# Designing a minibinder against a DUF3006 domain-containing protein

Target sequence: MEIKVGQYYALESTEEGSTEVNIIKILPNKPNMLDVFVCTETLYIKDGQVCDLYTNDWVKDSIQREATESEIQLFKNTREKMSDLKSYGELVSSE

Starting binder sequence: MKLTPELAEELIEELEEMREYVEENLEDPDFALQLIEFALNALYDIRQKKRAMSSRRVLREVMYVIRQVAEVIRAELGPGAFKVRDFAQ

In silico complex, binder last:
């Protein structure tokens, strides 16, 4: 599977009845980054609950599949919500 | 195998030993050092609980790094140059 900047992929794992999904958006690599790694923005979901959205590097070979359309939409909605909360917090702090 | 706090500390110790060895003994350590720092940063993030991260996935990627660095050492310096710990469950 070819990995492309700006595209969305997923890693999922189920162990002992607990399911983790990481939905990742591929970012441009950093200067001098090894080819075995890829820069991402990662949406981490555990047991259907969004846990965090953050930048992270991954080993390319860990990526399992393309993200589904609903996974991409969840990622985008989460990112938008976090951006709105940051803007609100900045206004409150300036009081 | 599960990434317990005890296993995480063992992995950190192993990677820090590998880093020291690589810095002292390889002619061009940059590739191995980048792998080691990737693994250490992931383990430090878990230790610090900065983010919710998949420990199962981090363990897999850390073990990948240890194997790759061990192969770099073996390829340049020969089998037996650095003894890699056996991480049993």
């Amino acid at each position: 599977m070819e990995i492309k900047v700006g595209q969305y992929y997923a890693l999922e794992s189920t162990e002992e009845g607990s399911t983790e999904v990481n939905i990742i958006k591929i970012l441009p690599n950093k200067p001098n980054m090894l080819d075995v790694f890829v820069c991402t923005e990662t949406l981490y979901i555990k047991d259907g609950q969004v846990c965090d959205l953050y930048t992270n590097d991954w080993v390319k070979d860990s990526i399992q599949r393309e993200a589904t359309e609903s996974e991409i939409q969840l990622f985008k909605n989460t990112r938008e919500k976090m951006s709105d909360l940051k803007s609100y917090g900045e206004l409150v702090s300036s009081e | 195998m599960k990434l317990t706090p005890e296993l995480a500390e063992e992995l950190i110790e192993e990677l820090e030993e590998m880093r020291e060895y690589v810095e002292e003994n390889l002619e061009d350590p940059d590739f191995a050092l980048q792998l080691i720092e990737f693994a250490l940063n992931a383990l430090y993030d878990i230790r610090q609980k900065k983010r919710a991260m998949s420990s199962r996935r981090v363990l897999r990627e850390v073990m990948y790094v240890i194997r790759q660095v061990a192969e770099v050492i073996r390829a340049e310096l020969g089998p037996g140059a650095f003894k890699v710990r056996d991480f049993a469950q």

Every structure here is computed, and every binding outcome is a prediction drawn from those models, with nothing measured.

## 1. Mutant p.Arg57Ile

Problem: What happens when p.Arg57Ile puts a branched hydrocarbon in place of a charged side chain in the binder's third helix?

Solution: The predicted effect is strongly positive, and this mutant becomes the working design. Binder Arg57 lies against target Trp58 and hydrogen-bonds to the backbone of target Asp57. Isoleucine gives up that bond but packs against the target's Leu11, Glu12 and Trp58, suggesting that this strand surface prefers a nonpolar partner. Nearby, binder Ser54 gains a hydrogen bond to target Asn22, while binder Arg56 gains one from its backbone to target Glu20 and loses a salt bridge to target Glu15.

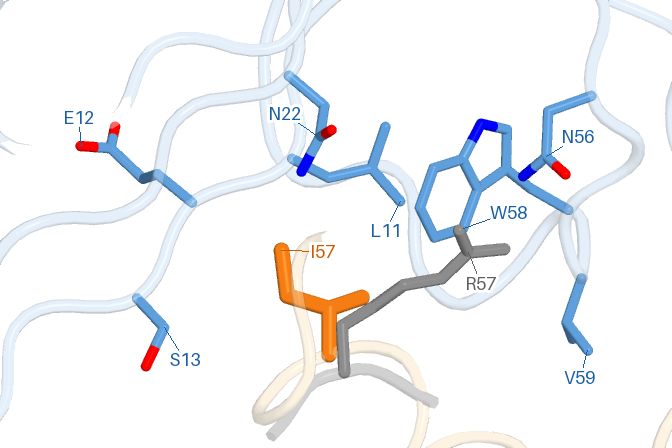
The p.Arg57Ile site, with the old side chain in gray, the new one in orange and target residues, including Leu11, Glu12 and Trp58, in blue. Dashes in these pictures mark polar contacts in a single prediction; a bond that most other predictions lack is treated as absent in the text.

## 2. Mutant p.Ala52Gly/p.Glu61Gln

Problem: How does the binder fare with p.Ala52Gly/p.Glu61Gln, which removes a methyl group from a loop and a charge from helix 3?

Solution: The pair has a large negative predicted effect. Binder Gln61 keeps the glutamate's contacts with target Trp58, Val59 and Ser62, whereas binder Gly52 only grazes target Tyr44, where alanine rests. Lost packing and a floppier loop are plausible causes, but neither mutation is tested alone.

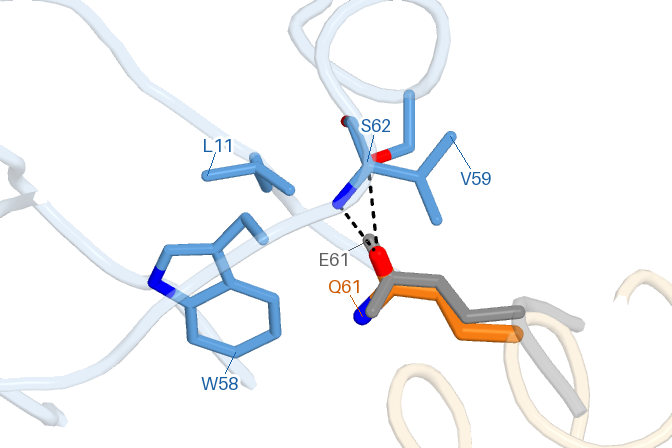
The p.Glu61Gln mutation beside target Trp58, Val59 and Ser62.

## 3. Mutant p.Leu35Ala

Problem: What follows when p.Leu35Ala shortens a nonpolar side chain in the binder's second helix?

Solution: The predicted effect is negative. Binder Leu35 sits against target Leu34 and Phe37, which alanine hardly reaches. Binder Gln34 picks up hydrogen bonds to the target backbone at Asn32 and Leu34, but these apparently cannot replace the hydrophobic packing.

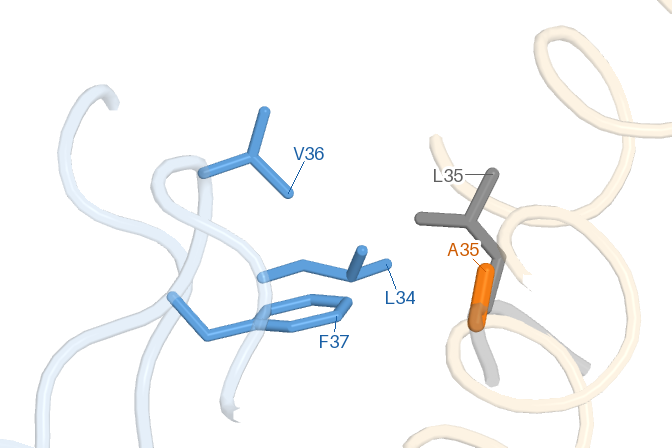
The p.Leu35Ala mutation with target Leu34, Val36 and Phe37.

## 4. Mutant p.Ser54His

Problem: Serine and histidine can both form hydrogen bonds, so what does p.Ser54His do in the binder's loop?

Solution: Its predicted effect is strongly negative. Binder Ser54 hydrogen-bonds to target Glu20 and Asn22 and nestles against target Tyr44. Histidine loses these interactions and only brushes target Glu20 and Lys46. A small hydroxyl probably fits where a bulky ring cannot.

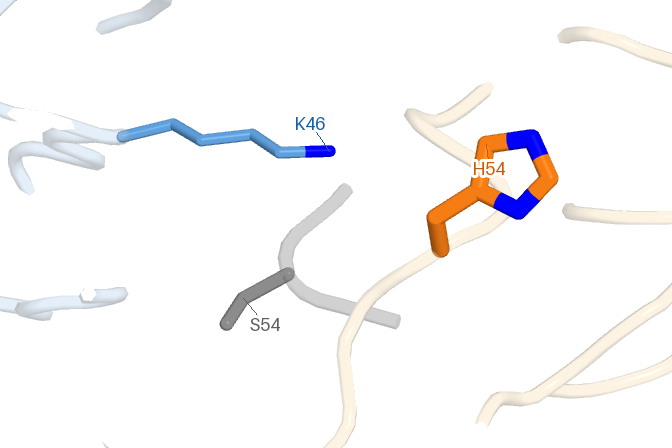
The p.Ser54His mutation near target Lys46, with the old binder laid onto the new pose.

## 5. Mutant p.Met53Phe

Problem: What comes of placing an aromatic ring in the same loop with p.Met53Phe?

Solution: The predicted effect is neutral, and methionine stays. Either residue hydrogen-bonds to target Tyr44 through its backbone, which may explain the tolerance. Binder Arg56 also shifts its salt bridge from target Glu20 to Glu15 and stops packing against Glu20.

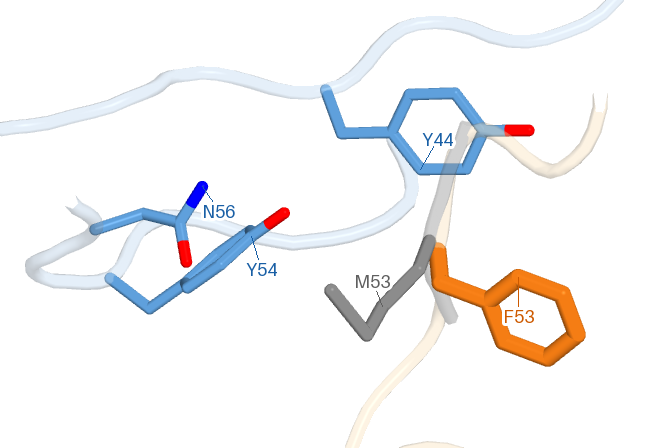
The p.Met53Phe mutation alongside target Tyr44, Tyr54 and Asn56.

## 6. Mutant p.Ile57Arg/p.Arg60His

Problem: In helix 3, p.Ile57Arg/p.Arg60His restores one arginine and replaces another. How does the binder respond?

Solution: The predicted effect is negative by a wide margin. The mutant cannot be placed reliably on the target, so its contacts are unknown. Losing binder Ile57 is the likely cause, since this reverses the first mutation, and binder Arg60 makes only glancing contact in the working design.

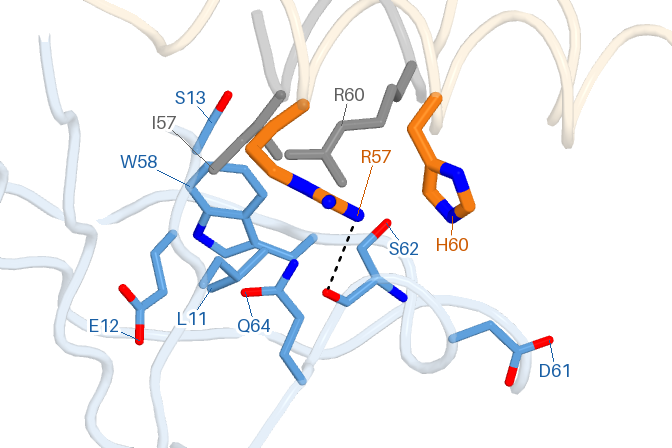
The p.Ile57Arg/p.Arg60His mutations with target Leu11, Glu12, Ser13 and Trp58.

## 7. Mutant p.Tyr64Trp

Problem: What is the effect of p.Tyr64Trp, which enlarges an aromatic side chain farther along helix 3?

Solution: The predicted effect is positive, and Trp64 joins the working design. Both rings lie against target Val59, so the contacts alone do not explain the gain. Tryptophan's broader face may cover that nonpolar side chain more fully.

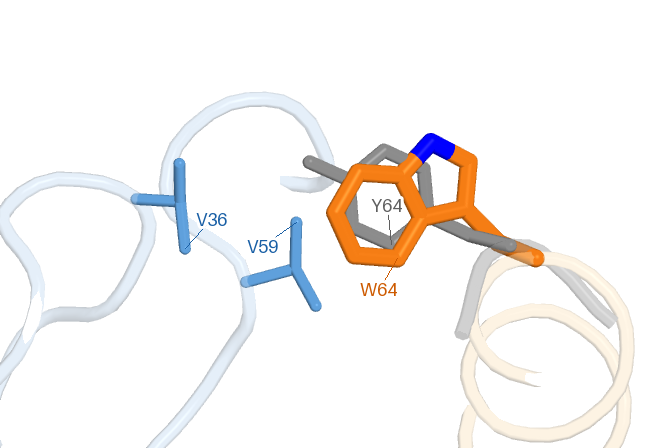
The p.Tyr64Trp mutation next to target Val36 and Val59.

## 8. Mutant p.Phe38Asn

Problem: With p.Phe38Asn, a ring in helix 2 becomes a small polar amide. What does this do?

Solution: A large negative effect is predicted. Binder Phe38 spans target Phe37, Asp57, Trp58 and Val59, and asparagine retains only Phe37. Among several shifts elsewhere, binder Ser54 loses its hydrogen bond to target Asn22. The phenyl ring appears to anchor a largely hydrophobic patch that an amide covers poorly.

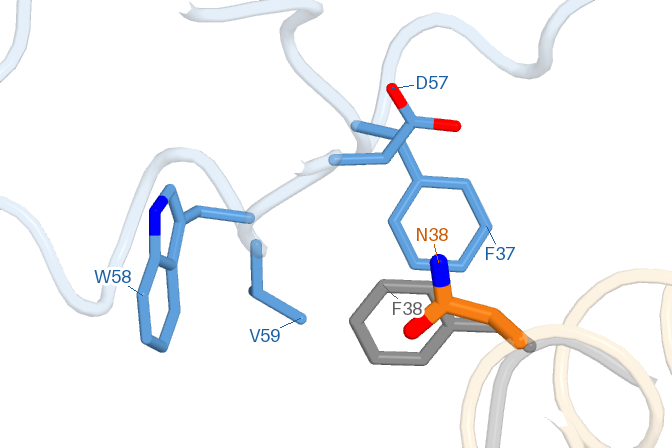
The p.Phe38Asn mutation among target Phe37, Asp57, Trp58 and Val59.

## 9. Mutant p.Glu61Tyr

Problem: How does exchanging an acid for an aromatic ring in helix 3, through p.Glu61Tyr, turn out?

Solution: The predicted effect is strongly negative. Binder Glu61 hydrogen-bonds to target Ser62 and the backbone of target Val59, while the tyrosine mutant yields no trustworthy model of the complex. The ring may be too bulky for this polar site, though there are no new contacts to confirm it.

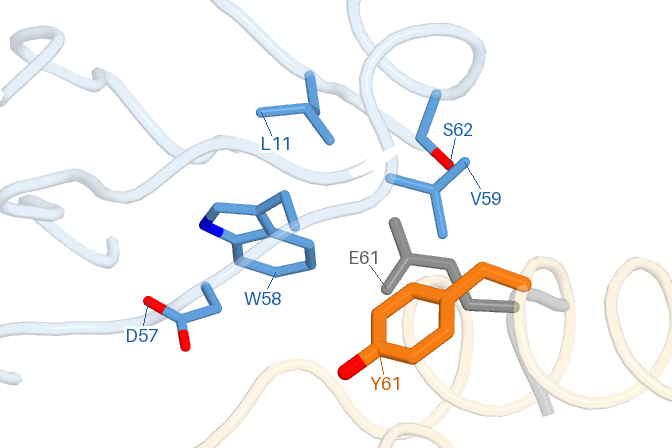
The p.Glu61Tyr mutation with target Trp58, Val59 and Ser62.

## 10. Mutant p.Trp64Phe

Problem: What happens when p.Trp64Phe gives helix 3 a smaller, purely hydrocarbon ring?

Solution: Here the predicted effect is negative, so tryptophan remains. Binder Phe64 still meets target Val59. Since tyrosine and phenylalanine both trail tryptophan, ring size seems a better explanation than any penalty from tyrosine's hydroxyl.

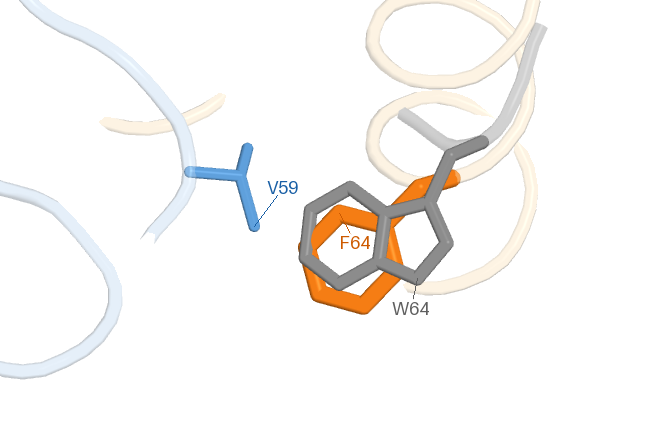
The p.Trp64Phe mutation beside target Val59.

## 11. Mutant p.Leu35Arg

Problem: What does the long, charged side chain introduced by p.Leu35Arg do in helix 2?

Solution: It has a strongly negative predicted effect. Binder Arg35 keeps contact with target Leu34 but loses target Phe37, and its charge is probably costly beside these oily residues. Together with the alanine mutant, this suggests that the position needs both bulk and nonpolar character.

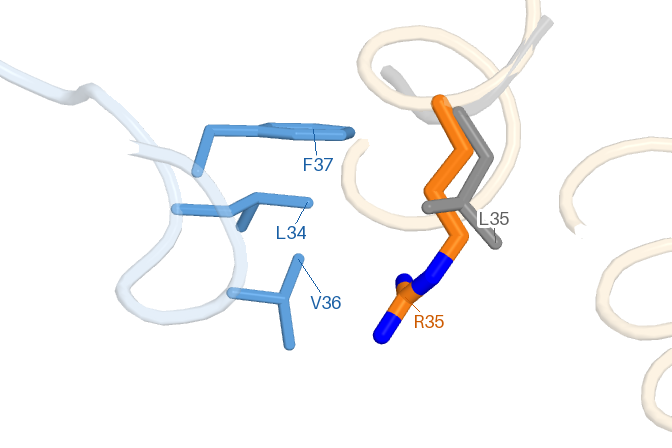
The p.Leu35Arg mutation near target Leu34, Val36 and Phe37.

## 12. Mutant p.Gln34Arg/p.Arg56Ala

Problem: The pair p.Gln34Arg/p.Arg56Ala adds an arginine to helix 2 and takes one from helix 3. What is the net result?

Solution: The predicted effect is neutral, and neither mutation is kept. Binder Arg56 packs along target Ser13, Glu15, Ser18 and Glu20, with hydrogen bonds and a salt bridge, and alanine gives up nearly all of this. Binder Arg34 keeps touching target Leu34 and adds a hydrogen bond to the backbone of target Asn32. Either the changes offset each other, or binder Arg56 matters less than its contacts suggest.

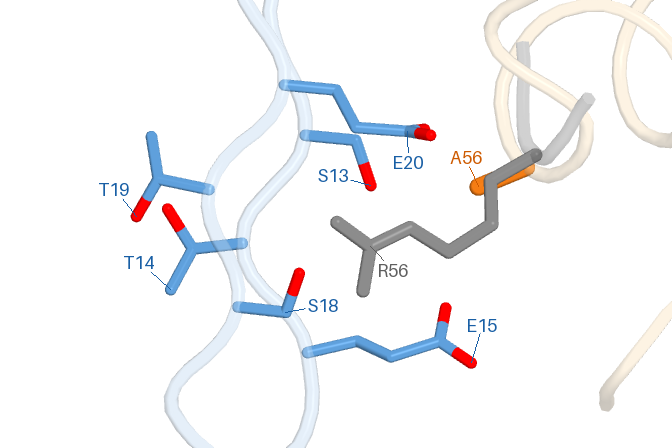
The p.Arg56Ala mutation with target Ser13, Glu15, Ser18 and Glu20.

## 13. Mutant p.Ser55Lys/p.Glu61Asn

Problem: What results from p.Ser55Lys/p.Glu61Asn, which adds a lysine to helix 3 and turns an acid into a shorter amide?

Solution: A positive effect is predicted, and both mutations enter the working design. Binder Ser55 scarcely reaches target Glu20, whereas Lys55 hydrogen-bonds to it through its own backbone. Binder Asn61 packs less widely than glutamate but preserves the hydrogen bonds to target Val59 and Ser62.

In the loop, binder Arg51 gains a salt bridge to target Asp52 and a hydrogen bond to the backbone of target Leu53, and binder Ala52 moves from target Tyr44 to Cys51. A more positive binder may suit this acidic surface, but the credit cannot be assigned to either mutation.

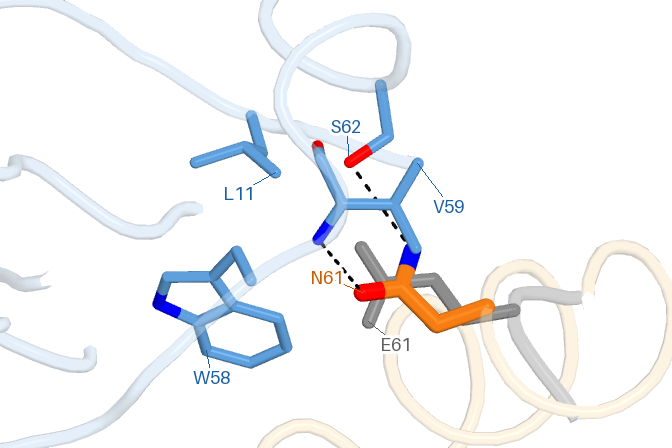
The p.Glu61Asn mutation alongside target Trp58, Val59 and Ser62.

## 14. Mutant p.Arg60His

Problem: How does p.Arg60His in helix 3 behave on its own?

Solution: Essentially no effect is predicted, and arginine stays. Binder Arg60 now hydrogen-bonds to the backbone of target Glu12, while histidine merely skims target Ser62. That bond seems dispensable, which supports blaming the loss of binder Ile57 in mutant 6.

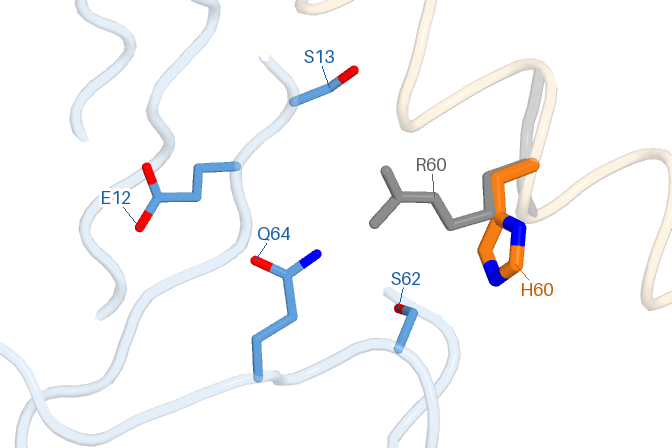
The p.Arg60His mutation among target Glu12, Ser13, Ser62 and Gln64.

## 15. Mutant p.Phe31Tyr/p.Ala52Asn

Problem: What changes when p.Phe31Tyr/p.Ala52Asn adds polar groups to helix 2 and the loop?

Solution: The predicted effect is neutral, leaving the working design as it is. Binder Tyr31 rests on target Leu34 just as phenylalanine does. Binder Asn52, like alanine, touches target Cys51 and hydrogen-bonds through its backbone to target Asp52. The added groups appear to find no new partners.

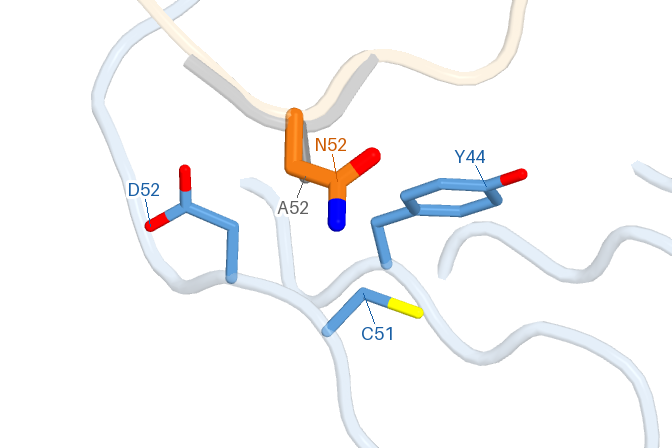
The p.Ala52Asn mutation next to target Tyr44, Cys51 and Asp52.

## 16. Mutant p.Gln34Phe/p.Ala52Val

Problem: What if the same regions gain nonpolar bulk through p.Gln34Phe/p.Ala52Val?

Solution: This pair's predicted effect is negative. Binder Phe34 keeps glutamine's contact with target Leu34. Binder Val52 adds packing against target Tyr44, but its backbone no longer bonds to target Asp52. Binder Leu35, Arg51 and Met53 also lose interactions with target Leu34, Leu53 and Tyr54, respectively. Branched valine may distort the loop, or phenylalanine may crowd its neighbor; this mutant cannot separate the two.

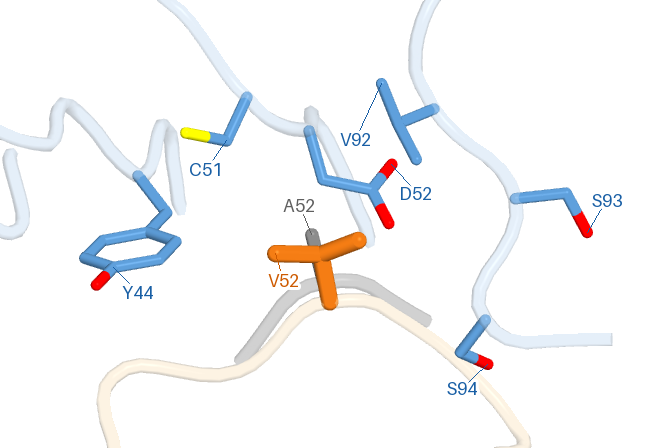
The p.Ala52Val mutation with target Tyr44, Cys51 and Asp52.

## 17. Mutant p.Ser54His

Problem: With binder Lys55 now beside it, what does p.Ser54His do in the current working design?

Solution: Once again, the predicted effect is strongly negative. Histidine forfeits the hydrogen bonds to target Glu20 and Asn22, and binder Arg51 and Ala52 lose contacts along the target strand from Cys51 to Leu53. The same result in two backgrounds suggests a lasting preference for serine's small hydroxyl.

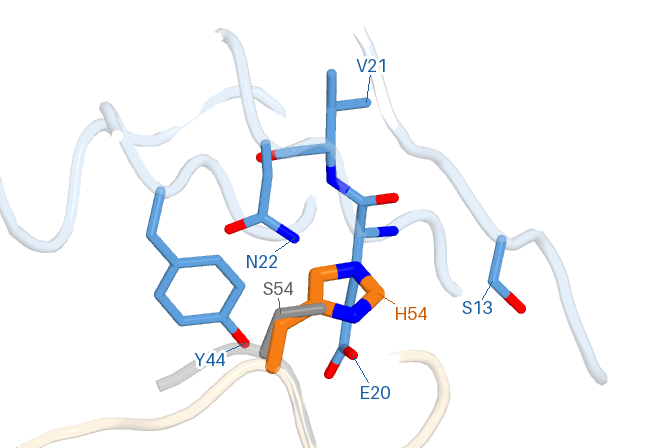
The p.Ser54His mutation beside target Glu20, Asn22 and Tyr44.

## The best design and what the target wants

The best design is mutant 13, which carries p.Ser55Lys/p.Arg57Ile/p.Glu61Asn/p.Tyr64Trp. Relative to the start, the predicted effect is strongly positive, and the interface is modelled with confidence.

Final binder sequence: MKLTPELAEELIEELEEMREYVEENLEDPDFALQLIEFALNALYDIRQKKRAMSKRIVLRNVMWVIRQVAEVIRAELGPGAFKVRDFAQ

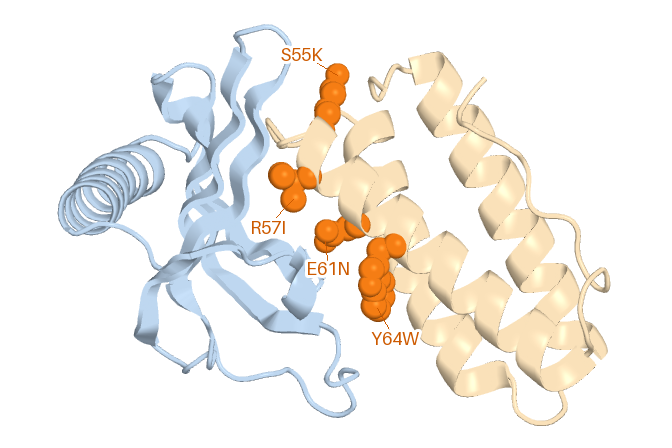
The whole final complex, with the target in pale blue, the binder in pale orange and side chains that differ from the start as orange spheres.

The predictions favor substantial nonpolar side chains at the heart of the interface. From helix 2, binder Leu35 covers target Leu34 and Phe37, and binder Phe38 bridges target Phe37 and the strand around Trp58. From helix 3, binder Ile57 meets target Leu11 and Trp58, while binder Trp64 lies over target Val36 and Val59.

Around this core, the models favor compact hydrogen-bonding residues: binder Ser54 for target Glu20 and Asn22, and binder Asn61, tested only together with Lys55, for target Ser62 and the Val59 backbone. Binder positions 31, 53 and 60 appear tolerant of the replacements tried.

The predictions argue against shrinking or charging binder position 35, placing a small amide at 38, restoring arginine at 57, using a smaller ring at 64, or putting bulky rings at 54 and 61. Glycine and valine at binder position 52 also deserve caution, although each is seen only alongside another mutation.